Side-chain swaps in an antibody Fv modelled against frog profilin

The starting design was an antibody Fv of 230 residues, modelled with its heavy- and light-chain loops gathered around the C-terminal helix of profilin, an actin-binding protein, here from Neobatrachia. Every structure and effect described comes from computation, and none was measured in an experiment.

Target sequence: MSWNDYINNFVDGTVCTDAVILSLSPPHGVWAGHSSGNLCSVTAQEITPLISKDRNQLFINGIVLGGVKCSVLRDLWNEDSQQCLDARTKSSDGGTTFNIHMVRTNQAIVILKGGNGIHGGQLSQKCFDTIKYLRGVGY

Starting design: VH: EVKLDETGGGLVQPGRPMKLSCVASGFTFSKYQMNWVRQSPEKGLEWVAQIFTYGGKDETYYSDSVKGRFTISRDDSKSSVYLQMNNLRAEDMGIYYCTSGGPALQYWGQGTLVTVSA VL: DVVMTQTPLSLPVSLGDQASISCRSSQSLSMKYGLNALHWYLQKPGQSPKLLIYKVSERASGVPDRFSGSGSGTDFTLKISRVEAEDLGVYFCSQRLYYPQTFGGGTKLEIK

The two are predicted to dock like this:
Amino acid sequence: MSWNDYINNFVDGTVCTDAVILSLSPPHGVWAGHSSGNLCSVTAQEITPLISKDRNQLFINGIVLGGVKCSVLRDLWNEDSQQCLDARTKSSDGGTTFNIHMVRTNQAIVILKGGNGIHGGQLSQKCFDTIKYLRGVGY
Amino acid sequence: EVKLDETGGGLVQPGRPMKLSCVASGFTFSKYQMNWVRQSPEKGLEWVAQIFTYGGKDETYYSDSVKGRFTISRDDSKSSVYLQMNNLRAEDMGIYYCTSGGPALQYWGQGTLVTVSA
Amino acid sequence: DVVMTQTPLSLPVSLGDQASISCRSSQSLSMKYGLNALHWYLQKPGQSPKLLIYKVSERASGVPDRFSGSGSGTDFTLKISRVEAEDLGVYFCSQRLYYPQTFGGGTKLEIK
């Protein structure tokens, strides 16, 4: 199974509309992403604050993913059993916003974007078995 | 400095149980997966069992040769991993290593010998 | 299960010789973007195995540069440019990309 196969399994157009898998270590290279989404355009500069020790700045400043500004809703990045972060896209004009679920392993970060009305728990379920497998094999 | 220290090996009759323990130090134990790997002259190095925490639960995996007979467990408060071995067979004989790491098994204990003989 | 086949089983050498050990896997261990899942261990007499090289070519901490790893897909090689007495022991390749994790049968490096 390739990294692109994981992306294709995640993105169904309803629960999950965009996804990316990238390296946890600098320079945070993208391993695979949904080609018509924006998450595959995520940059090292955008990821660097996510992995910083100063977690309060994430809530104050938000994060940017593939050029899209997001508010951080919940930060479990340093919680051993979860190692995840939930965010929501911002809208400058009152348009629809979407939930983001981010989860790390030893080697990777997986980011999923939800469709309209989709919450983080549904996104977490979408990648649950994949993250379990990667952690078990040390990735 | 990371240390893994196995204890509990010895002589056991076929069909009998034995419990191995491994105490870890030098890293944040709760963040690491733990494995048991055994070594025998006949089969060489053979992975036995794994435990890691995921989704608030301990996930466990076993080689087919030990499924249903062996149980791996951990106690994070004691930085310890255990292997309960039931119904031991001659083919279970060997040196049992406690191991951990990422993509590769970077950390190995000194091993504890399990001898299965009538 | 992924079968790991090492050759030779025994490799007699003189000190200072170059040594080469082969490992073949029954399935590809290469992943896109350089995620190579083949590792090498050295077990010296009376000791537990120690990680020597990980992810095909990355030397573990403290491993001298006379050790090098190469390969991709299903074919991998460990080379020692100039064998020293401390290099003697049994070399194992392994993979943990697929369950169950598996090891090669070992290659004993020994003096002629």
């Amino acid at each position: 199974m390739s990294w692109n196969d994981y992306i294709n399994n995640f993105v169904d157009g309803t629960v999950c509309t965009d996804a990316v898998i990238l390296s946890l270590s600098p320079p945070h290279g993208v391993w695979a992403g949904h080609s018509s989404g924006n998450l595959c355009s995520v940059t090292a500069q955008e990821i660097t604050p996510l992995i910083s020790k100063d977690r309060n700045q994430l809530f104050i400043n938000g994060i940017v993913l593939g050029g899209v500004k997001c508010s951080v809703l919940r930060d479990l990045w340093n919680e051993d059993s979860q190692q995840c972060l939930d965010a929501r896209t911002k809208s400058s004009d009152g348009g629809t916003t979407f939930n983001i679920h981010m989860v790390r392993t030893n080697q990777a970060i997986v980011i999923l974007k939800g469709g309209n009305g989709i919450h983080g728990g549904q996104l977490s379920q979408k990648c649950f078995d994949t993250i379990k497998y990667l952690r078990g094999v040390g990735y | 400095e990371v240390k893994l220290d196995e204890t509990g090996g010895g002589l056991v009759q076929p069909g009998r149980p034995m419990k191995l323990s491994c105490v870890a130090s030098g890293f944040t134990f709760s963040k690491y997966q733990m494995n048991w790997v055994r070594q025998s002259p006949e089969k060489g190095l053979e992975w036995v069992a794994q435990i890691f925490t995921y989704g608030g639960k301990d996930e466990t995996y076993y080689s087919d040769s030990v499924k249903g007979r062996f149980t791996i467990s951990r106690d994070d408060s004691k930085s310890s991993v255990y292997l309960q071995m039931n119904n031991l067979r001659a083919e279970d004989m060997g040196i049992y290593y406690c191991t951990s790491g990422g993509p590769a098994l970077q950390y190995w204990g000194q091993g504890t010998l399990v001898t299965v003989s009538a | 299960d992924v079968v790991m086949t090492q050759t030779p089983l025994s490799l007699p050498v003189s000190l200072g010789d170059q040594a080469s050990i082969s490992c073949r896997s029954s399935q590809s261990l290469s992943m896109k973007y350089g995620l190579n899942a083949l590792h090498w261990y050295l077990q010296k007499p009376g000791q537990s195995p120690k990680l020597l090289i990980y992810k095909v070519s990355e030397r573990a901490s403290g491993v001298p540069d006379r050790f090098s790893g190469s390969g991709s897909g299903t074919d991998f090689t460990l080379k020692i440019s100039r064998v020293e007495a401390e290099d003697l022991g049994v070399y194992f390749c392994s993979q943990r990309l697929y369950y169950p994790q598996t090891f090669g049968g070992g290659t004993k490096l020994e003096i002629k």

Heavy- and light-chain residues carry the prefixes H: and L: and are numbered sequentially along each chain, not by an antibody scheme. Residues without a prefix belong to profilin.

In the starting model, H:Phe52 and H:Tyr54 of CDR-H2 lay against the C-terminal helix, together covering Phe128, Ile131, Lys132, Arg135 and Gly136. H:Gln33, H:Gln50, L:Arg96 and L:Tyr99 all hydrogen-bonded to the backbone of Gly136. Salt bridges joined H:Glu59 to Lys132 and H:Lys31 to Asp80, while CDR-L1 rested on Trp3, Trp31 and Tyr139. Each round was compared with the parent sequence, meaning the best design up to that point.

Round 1 made the swap L:Y33V in CDR-L1, where the tyrosine had leaned on Trp31. Predicted affinity increased, and the valine was carried forward. It had no lasting contact of its own in this model, though L:Arg96 gained a hydrogen bond to the backbone of Val137 and some packing elsewhere was lost. A smaller side chain may have let the light chain settle more comfortably, but the contacts gave no direct explanation.

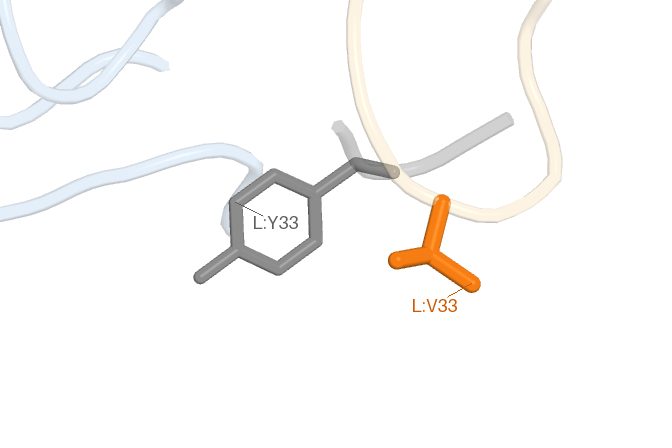
The L:Y33V swap with the old binder laid onto the new pose, in the close-up colours of gray for the old side chain, orange for the new and blue for target residues, none of which is near enough to be drawn here. In every panel, a dashed line is a polar contact in that particular model; the text counts only contacts that most of the models share.

Round 2 tested L:Y99W in CDR-L3. The tyrosine had touched Tyr133 and Val137 and hydrogen-bonded to the backbone of Gly136. The predicted effect was strongly negative, and the swap was dropped. No reliable binding pose emerged. Tryptophan is bulkier and lacks the hydroxyl, so it probably could not reproduce the tyrosine's fit at the end of the helix.

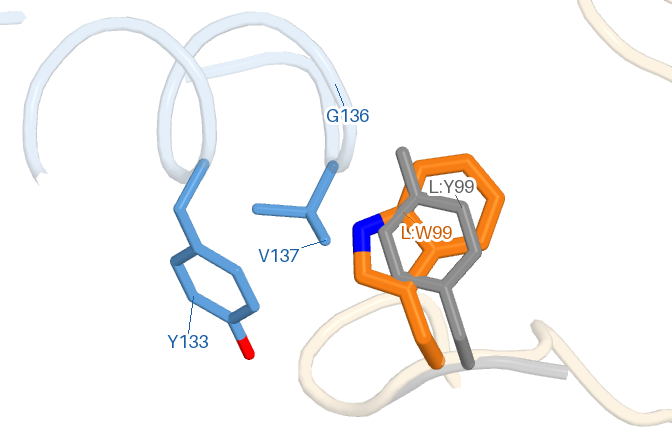
The L:Y99W swap with target residues Tyr133, Gly136 and Val137.

In round 3, H:K31R replaced a CDR-H1 lysine that, in the parent sequence, lay against Asp80. Predicted affinity rose, and the swap was kept. The arginine formed a salt bridge with Asp80, and its backbone hydrogen-bonded to Asn106. Nearby, H:Ser30 and H:Thr53 came to rest on Asp80 and Ser81, respectively. The broad guanidinium group likely engaged the carboxylate well enough to offset both the nearby positive charge of Arg104 and the loss of the H:Glu59 salt bridge.

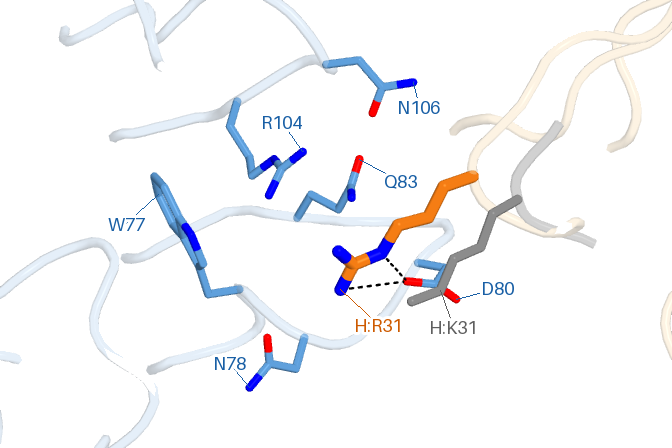
The H:K31R swap among target residues including Asp80, Arg104 and Asn106.

Round 4 introduced L:Q101F at a CDR-L3 position that had no regular contact with profilin. Predicted affinity was essentially unchanged, so the parent sequence stayed. The new ring reached Val137, but L:Tyr99 lost its hold on Gly136 and H:Pro103 left Gln107. The added hydrophobic contact seemed to be a trade with no net gain.

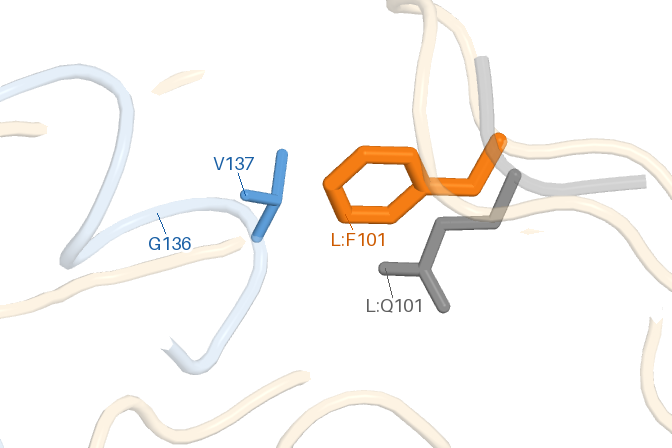
The L:Q101F swap with target residues Gly136 and Val137.

Round 5 combined H:R31Y, H:F52H, H:G102S and L:V33E. The arginine had paired with Asp80, the phenylalanine had covered Lys132, Arg135 and Gly136, the CDR-H3 glycine had grazed Val137 and Gly138, and the valine now sat on Trp3. Predicted affinity decreased sharply, and the set was discarded. H:Tyr31 turned to Gln83 and Arg104, leaving Asp80 without that salt bridge, H:His52 missed Arg135, and L:Glu33 made no consistent contact. H:Ser102 added hydrogen bonds to Gln107 and Gly138. The losses plausibly outweighed these additions, although no single swap could be blamed.

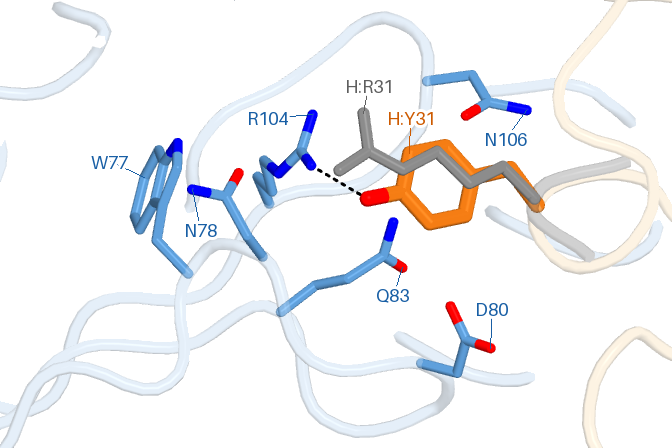
The H:R31Y swap among target residues including Asp80, Gln83, Arg104 and Asn106.

Round 6 made H:G56S in CDR-H2, at a glycine that only brushed Ser81. A large drop in predicted affinity followed, and the glycine was retained. The serine skimmed Ser81 and Gln82, H:Thr53 lost Ser81, and the H:Glu59 salt bridge returned. These small shifts hardly accounted for the result. Glycine may have allowed a backbone turn that is awkward for a residue with a side chain.

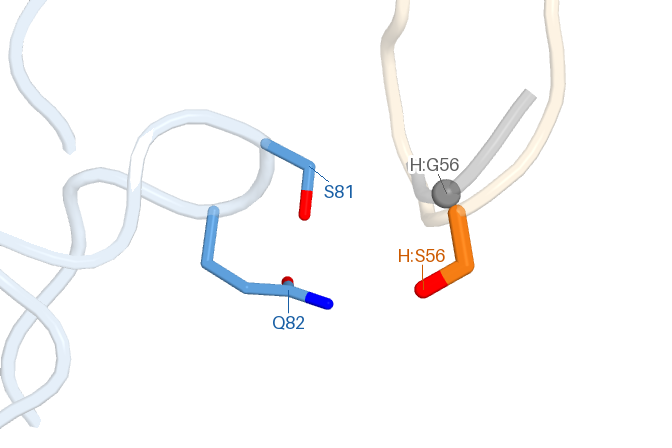
The H:G56S swap with target residues Ser81 and Gln82.

Round 7 brought together H:S30D, H:F52L, H:P103V and L:Y98G. The serine had hydrogen-bonded to Asp80, the phenylalanine had lain along the helix, and the CDR-H3 proline had rested on Gln107 and Tyr139, while the tyrosine had no persistent contact. The predicted effect was heavily negative, and none was adopted. The complex could not be modelled with confidence. An aspartate beside Asp80 would be expected to repel it, and leucine offers less flat surface than phenylalanine, but the causes could not be separated.

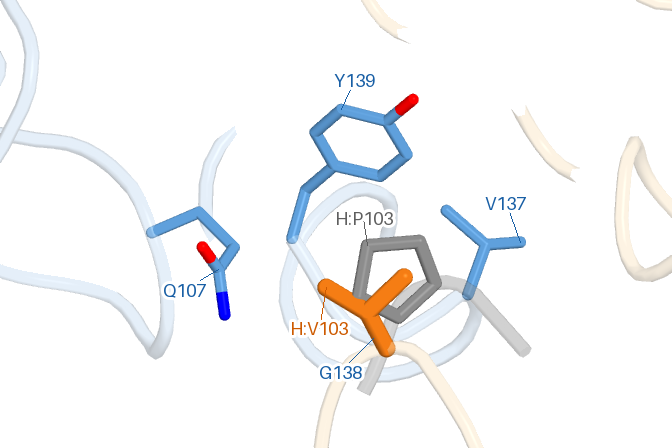
The H:P103V swap with target residues Gln107, Val137, Gly138 and Tyr139.

Round 8 tried L:L97S in CDR-L3, where the leucine had hydrogen-bonded to Tyr133 through its backbone. Predicted affinity decreased, and the leucine stayed. With serine, that bond gave way to a faint contact, L:Tyr99 lost Gly136 and L:Met31 lost Trp3. A small polar side chain perhaps gave the loop too little support to keep its backbone in position.

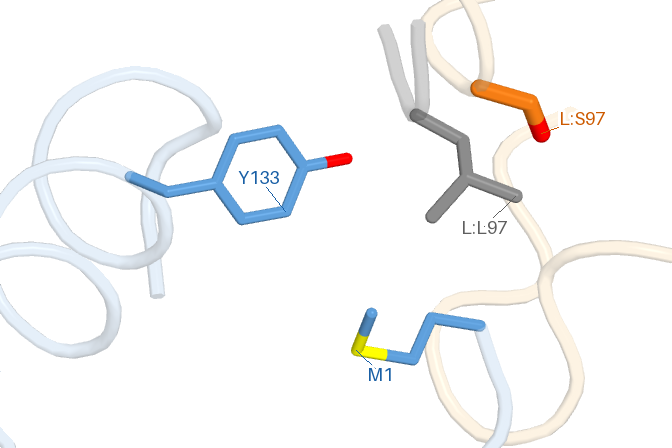
The L:L97S swap with target residues Met1 and Tyr133.

In round 9, H:P103K replaced the proline lying against Gln107 and Tyr139. The predicted effect was negative, leaving the parent sequence in place. The lysine kept Gln107 but not Tyr139. H:Arg31 lost its bond to Asn106 and H:Ser30 its packing on Asp80, although new polar contacts appeared elsewhere. Proline's compact, rigid ring probably suited this spot better than a flexible, charged chain.

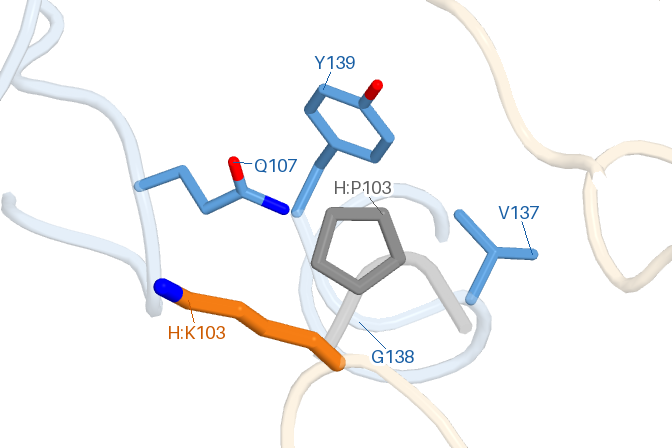
The H:P103K swap with target residues Gln107, Val137, Gly138 and Tyr139.

Round 10 grouped H:Y32A, H:Y54F, L:L97W and L:Y98H. H:Tyr32 had lightly touched Asn106, H:Tyr54 had spanned Phe128, Ile131, Lys132 and Arg135, L:Leu97 had bonded to Tyr133, and L:Tyr98 had no stable contact. Predicted affinity fell steeply, and the group was rejected. There was no trustworthy pose to inspect. Crowding by the tryptophan or weaker support of the loops could have contributed, as could removing the H:Tyr54 hydroxyl, since that residue hydrogen-bonded to Phe128 in some models.

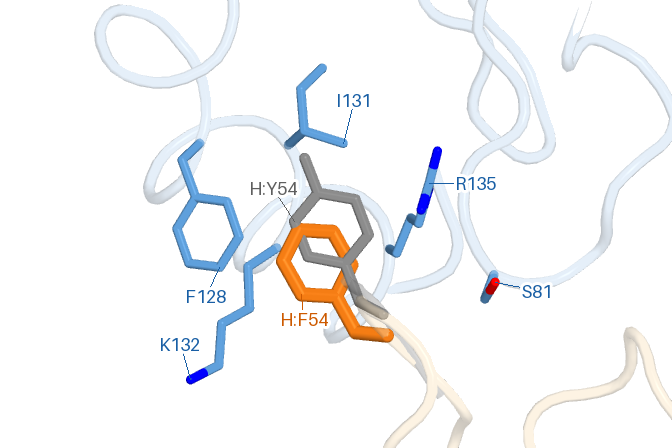
The H:Y54F swap with target residues Ser81, Phe128, Ile131, Lys132 and Arg135.

Round 11 made L:L97I, exchanging the leucine whose backbone bonded to Tyr133 for its isomer. The predicted effect was positive, and isoleucine entered the parent sequence. The bond to Tyr133 persisted, while L:Met31 and L:Tyr99 lost packing on Trp3 and Gly136, respectively. No new contact explained the gain. Taken with the serine result, it suggested that a medium-sized hydrophobic side chain supports this loop, with branching near the backbone possibly adding stiffness.

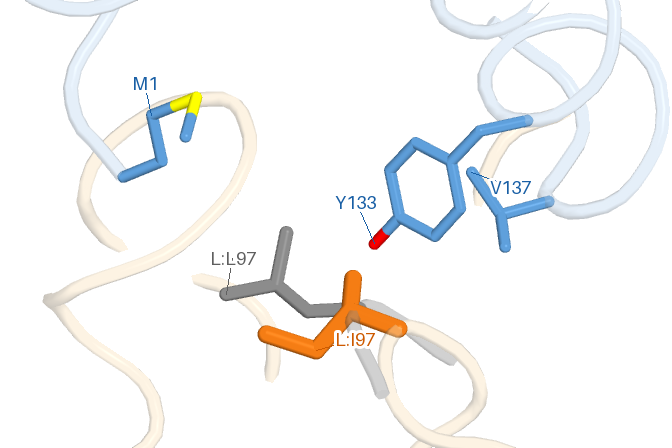
The L:L97I swap with target residues Met1, Tyr133 and Val137.

Round 12 applied H:S30Y, H:Y32H, L:G34R and L:Y99V. H:Ser30 had bonded to Asp80, H:Tyr32 and L:Gly34 had been at the fringes of Asn106 and Trp3, respectively, and L:Tyr99 had engaged Gly136 and Val137. The decrease in predicted affinity was large, and the swaps were set aside. L:Arg34 reached Gly29, Val30 and Trp31, but H:Tyr30 touched Asp80 without a hydrogen bond, and neither H:His32 nor L:Val99 held a contact. The bonds from H:Arg31 to Asn106 and H:Gly55 to Ser81 also disappeared. New contacts at the edge apparently could not replace the established ones, though no swap's share was isolated.

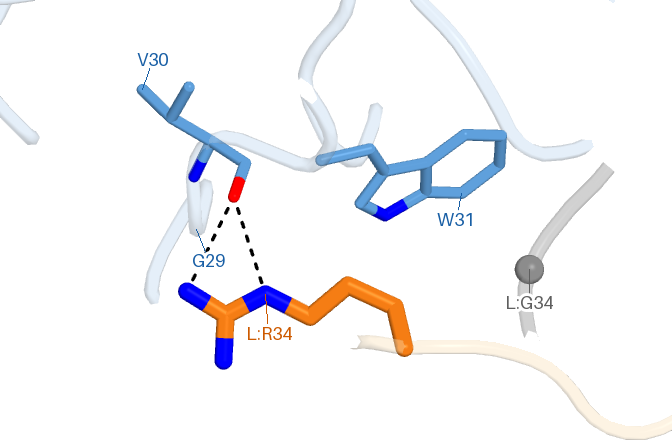
The L:G34R swap, with the old binder laid onto the new pose, beside target residues Gly29, Val30 and Trp31.

Round 13 tested H:P103S at the proline touching Gln107 and Tyr139. Predicted affinity went down, and the proline remained. Serine kept only Tyr139, and H:Arg31 again lost Asn106, despite hydrogen bonds gained by H:Gln33 and L:Lys55. Since lysine and serine each preserved just part of the proline's footprint, its shape and backbone restraint probably mattered.

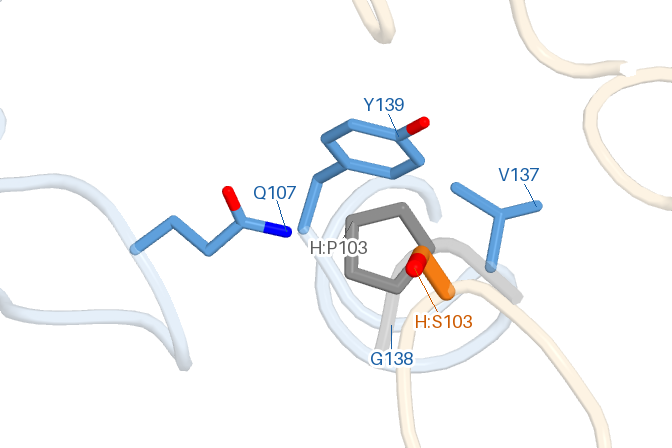
The H:P103S swap with target residues Gln107, Val137, Gly138 and Tyr139.

Round 14 combined H:T53F, L:M31D, L:L35H and L:Q101F. The threonine had sat against Ser81 and the methionine had shared a backbone hydrogen bond with Met1, while the leucine and glutamine had no dependable contact. Predicted affinity increased, and all four were carried forward. H:Phe53 covered both Asp80 and Ser81, L:His35 lay against Tyr139 and hydrogen-bonded to it, L:Asp31 kept the Met1 bond, and L:Phe101 only grazed Gly136 and Val137. H:Tyr54 also bonded to the Phe128 backbone, and the backbone of L:Lys32 to Tyr6. The new rings at H:53 and L:35 were plausible contributors, but the credit belonged to the set; only L:Q101F had been tried alone, with a neutral predicted effect.

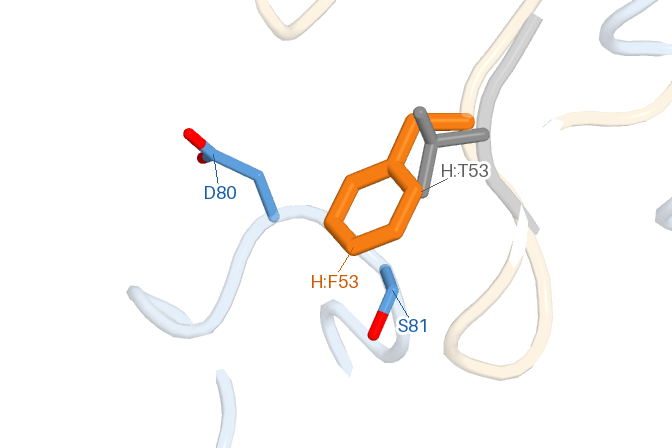
The H:T53F swap with target residues Asp80 and Ser81.

Round 15 made L:K32P in CDR-L1, where the lysine had touched Tyr133 and bonded to Tyr6 through its backbone. The predicted effect was negative, and the lysine was kept. Proline nestled against Ser2, Trp3 and Tyr6 and made a backbone hydrogen bond with Trp3. However, L:Asp31 traded Met1 for Tyr139, and L:His35 lost Tyr139 altogether. Proline restricts the backbone and has no amide hydrogen, so it likely reshaped the loop at its neighbours' expense.

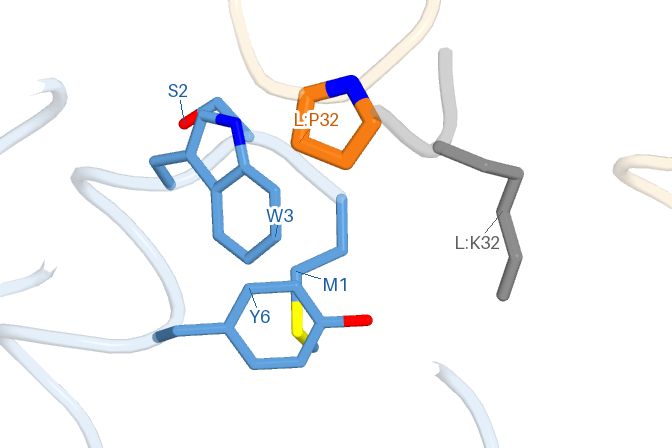
The L:K32P swap, with the old binder laid onto the new pose, beside target residues Met1, Ser2, Trp3 and Tyr6.

The best design overall was that of round 14, carrying H:K31R, H:T53F, L:M31D, L:Y33V, L:L35H, L:L97I and L:Q101F. Its predicted affinity was far above that of the starting design, and its interface was modelled with confidence.

Final design: VH: EVKLDETGGGLVQPGRPMKLSCVASGFTFSRYQMNWVRQSPEKGLEWVAQIFFYGGKDETYYSDSVKGRFTISRDDSKSSVYLQMNNLRAEDMGIYYCTSGGPALQYWGQGTLVTVSA VL: DVVMTQTPLSLPVSLGDQASISCRSSQSLSDKVGHNALHWYLQKPGQSPKLLIYKVSERASGVPDRFSGSGSGTDFTLKISRVEAEDLGVYFCSQRIYYPFTFGGGTKLEIK

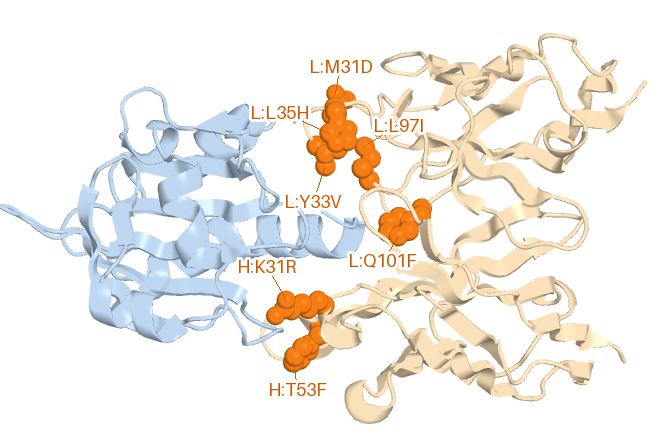
The whole final complex, with profilin in pale blue, the binder in pale orange and side chains that differ from the start as orange spheres.

Taken together, the predictions favored a binder that covers the C-terminal helix with aromatic side chains, as H:Phe52 and H:Tyr54 did, and offers hydrogen bonds to the Gly136 backbone from H:Gln50, L:Arg96 and L:Tyr99. At the Asp80 loop they favored arginine at H:31, accompanied by a small hydrogen-bonding serine at H:30 and glycine at H:56. Proline suited H:103 against Gln107 and Tyr139, isoleucine suited L:97 beside Tyr133, and a compact valine suited L:33, which finally rested on Trp3 and Tyr139. Phenylalanine at H:53 and histidine at L:35 were supported only as part of a group.

The predictions argued against tryptophan at L:99, serine at H:56 or L:97, lysine or serine at H:103, and proline at L:32. Groups of swaps that altered the aromatic residues on the helix also fared poorly in the models. Extra contacts at the rim were generally not worth displacing those already made with the helix, the Asp80 loop and Tyr139.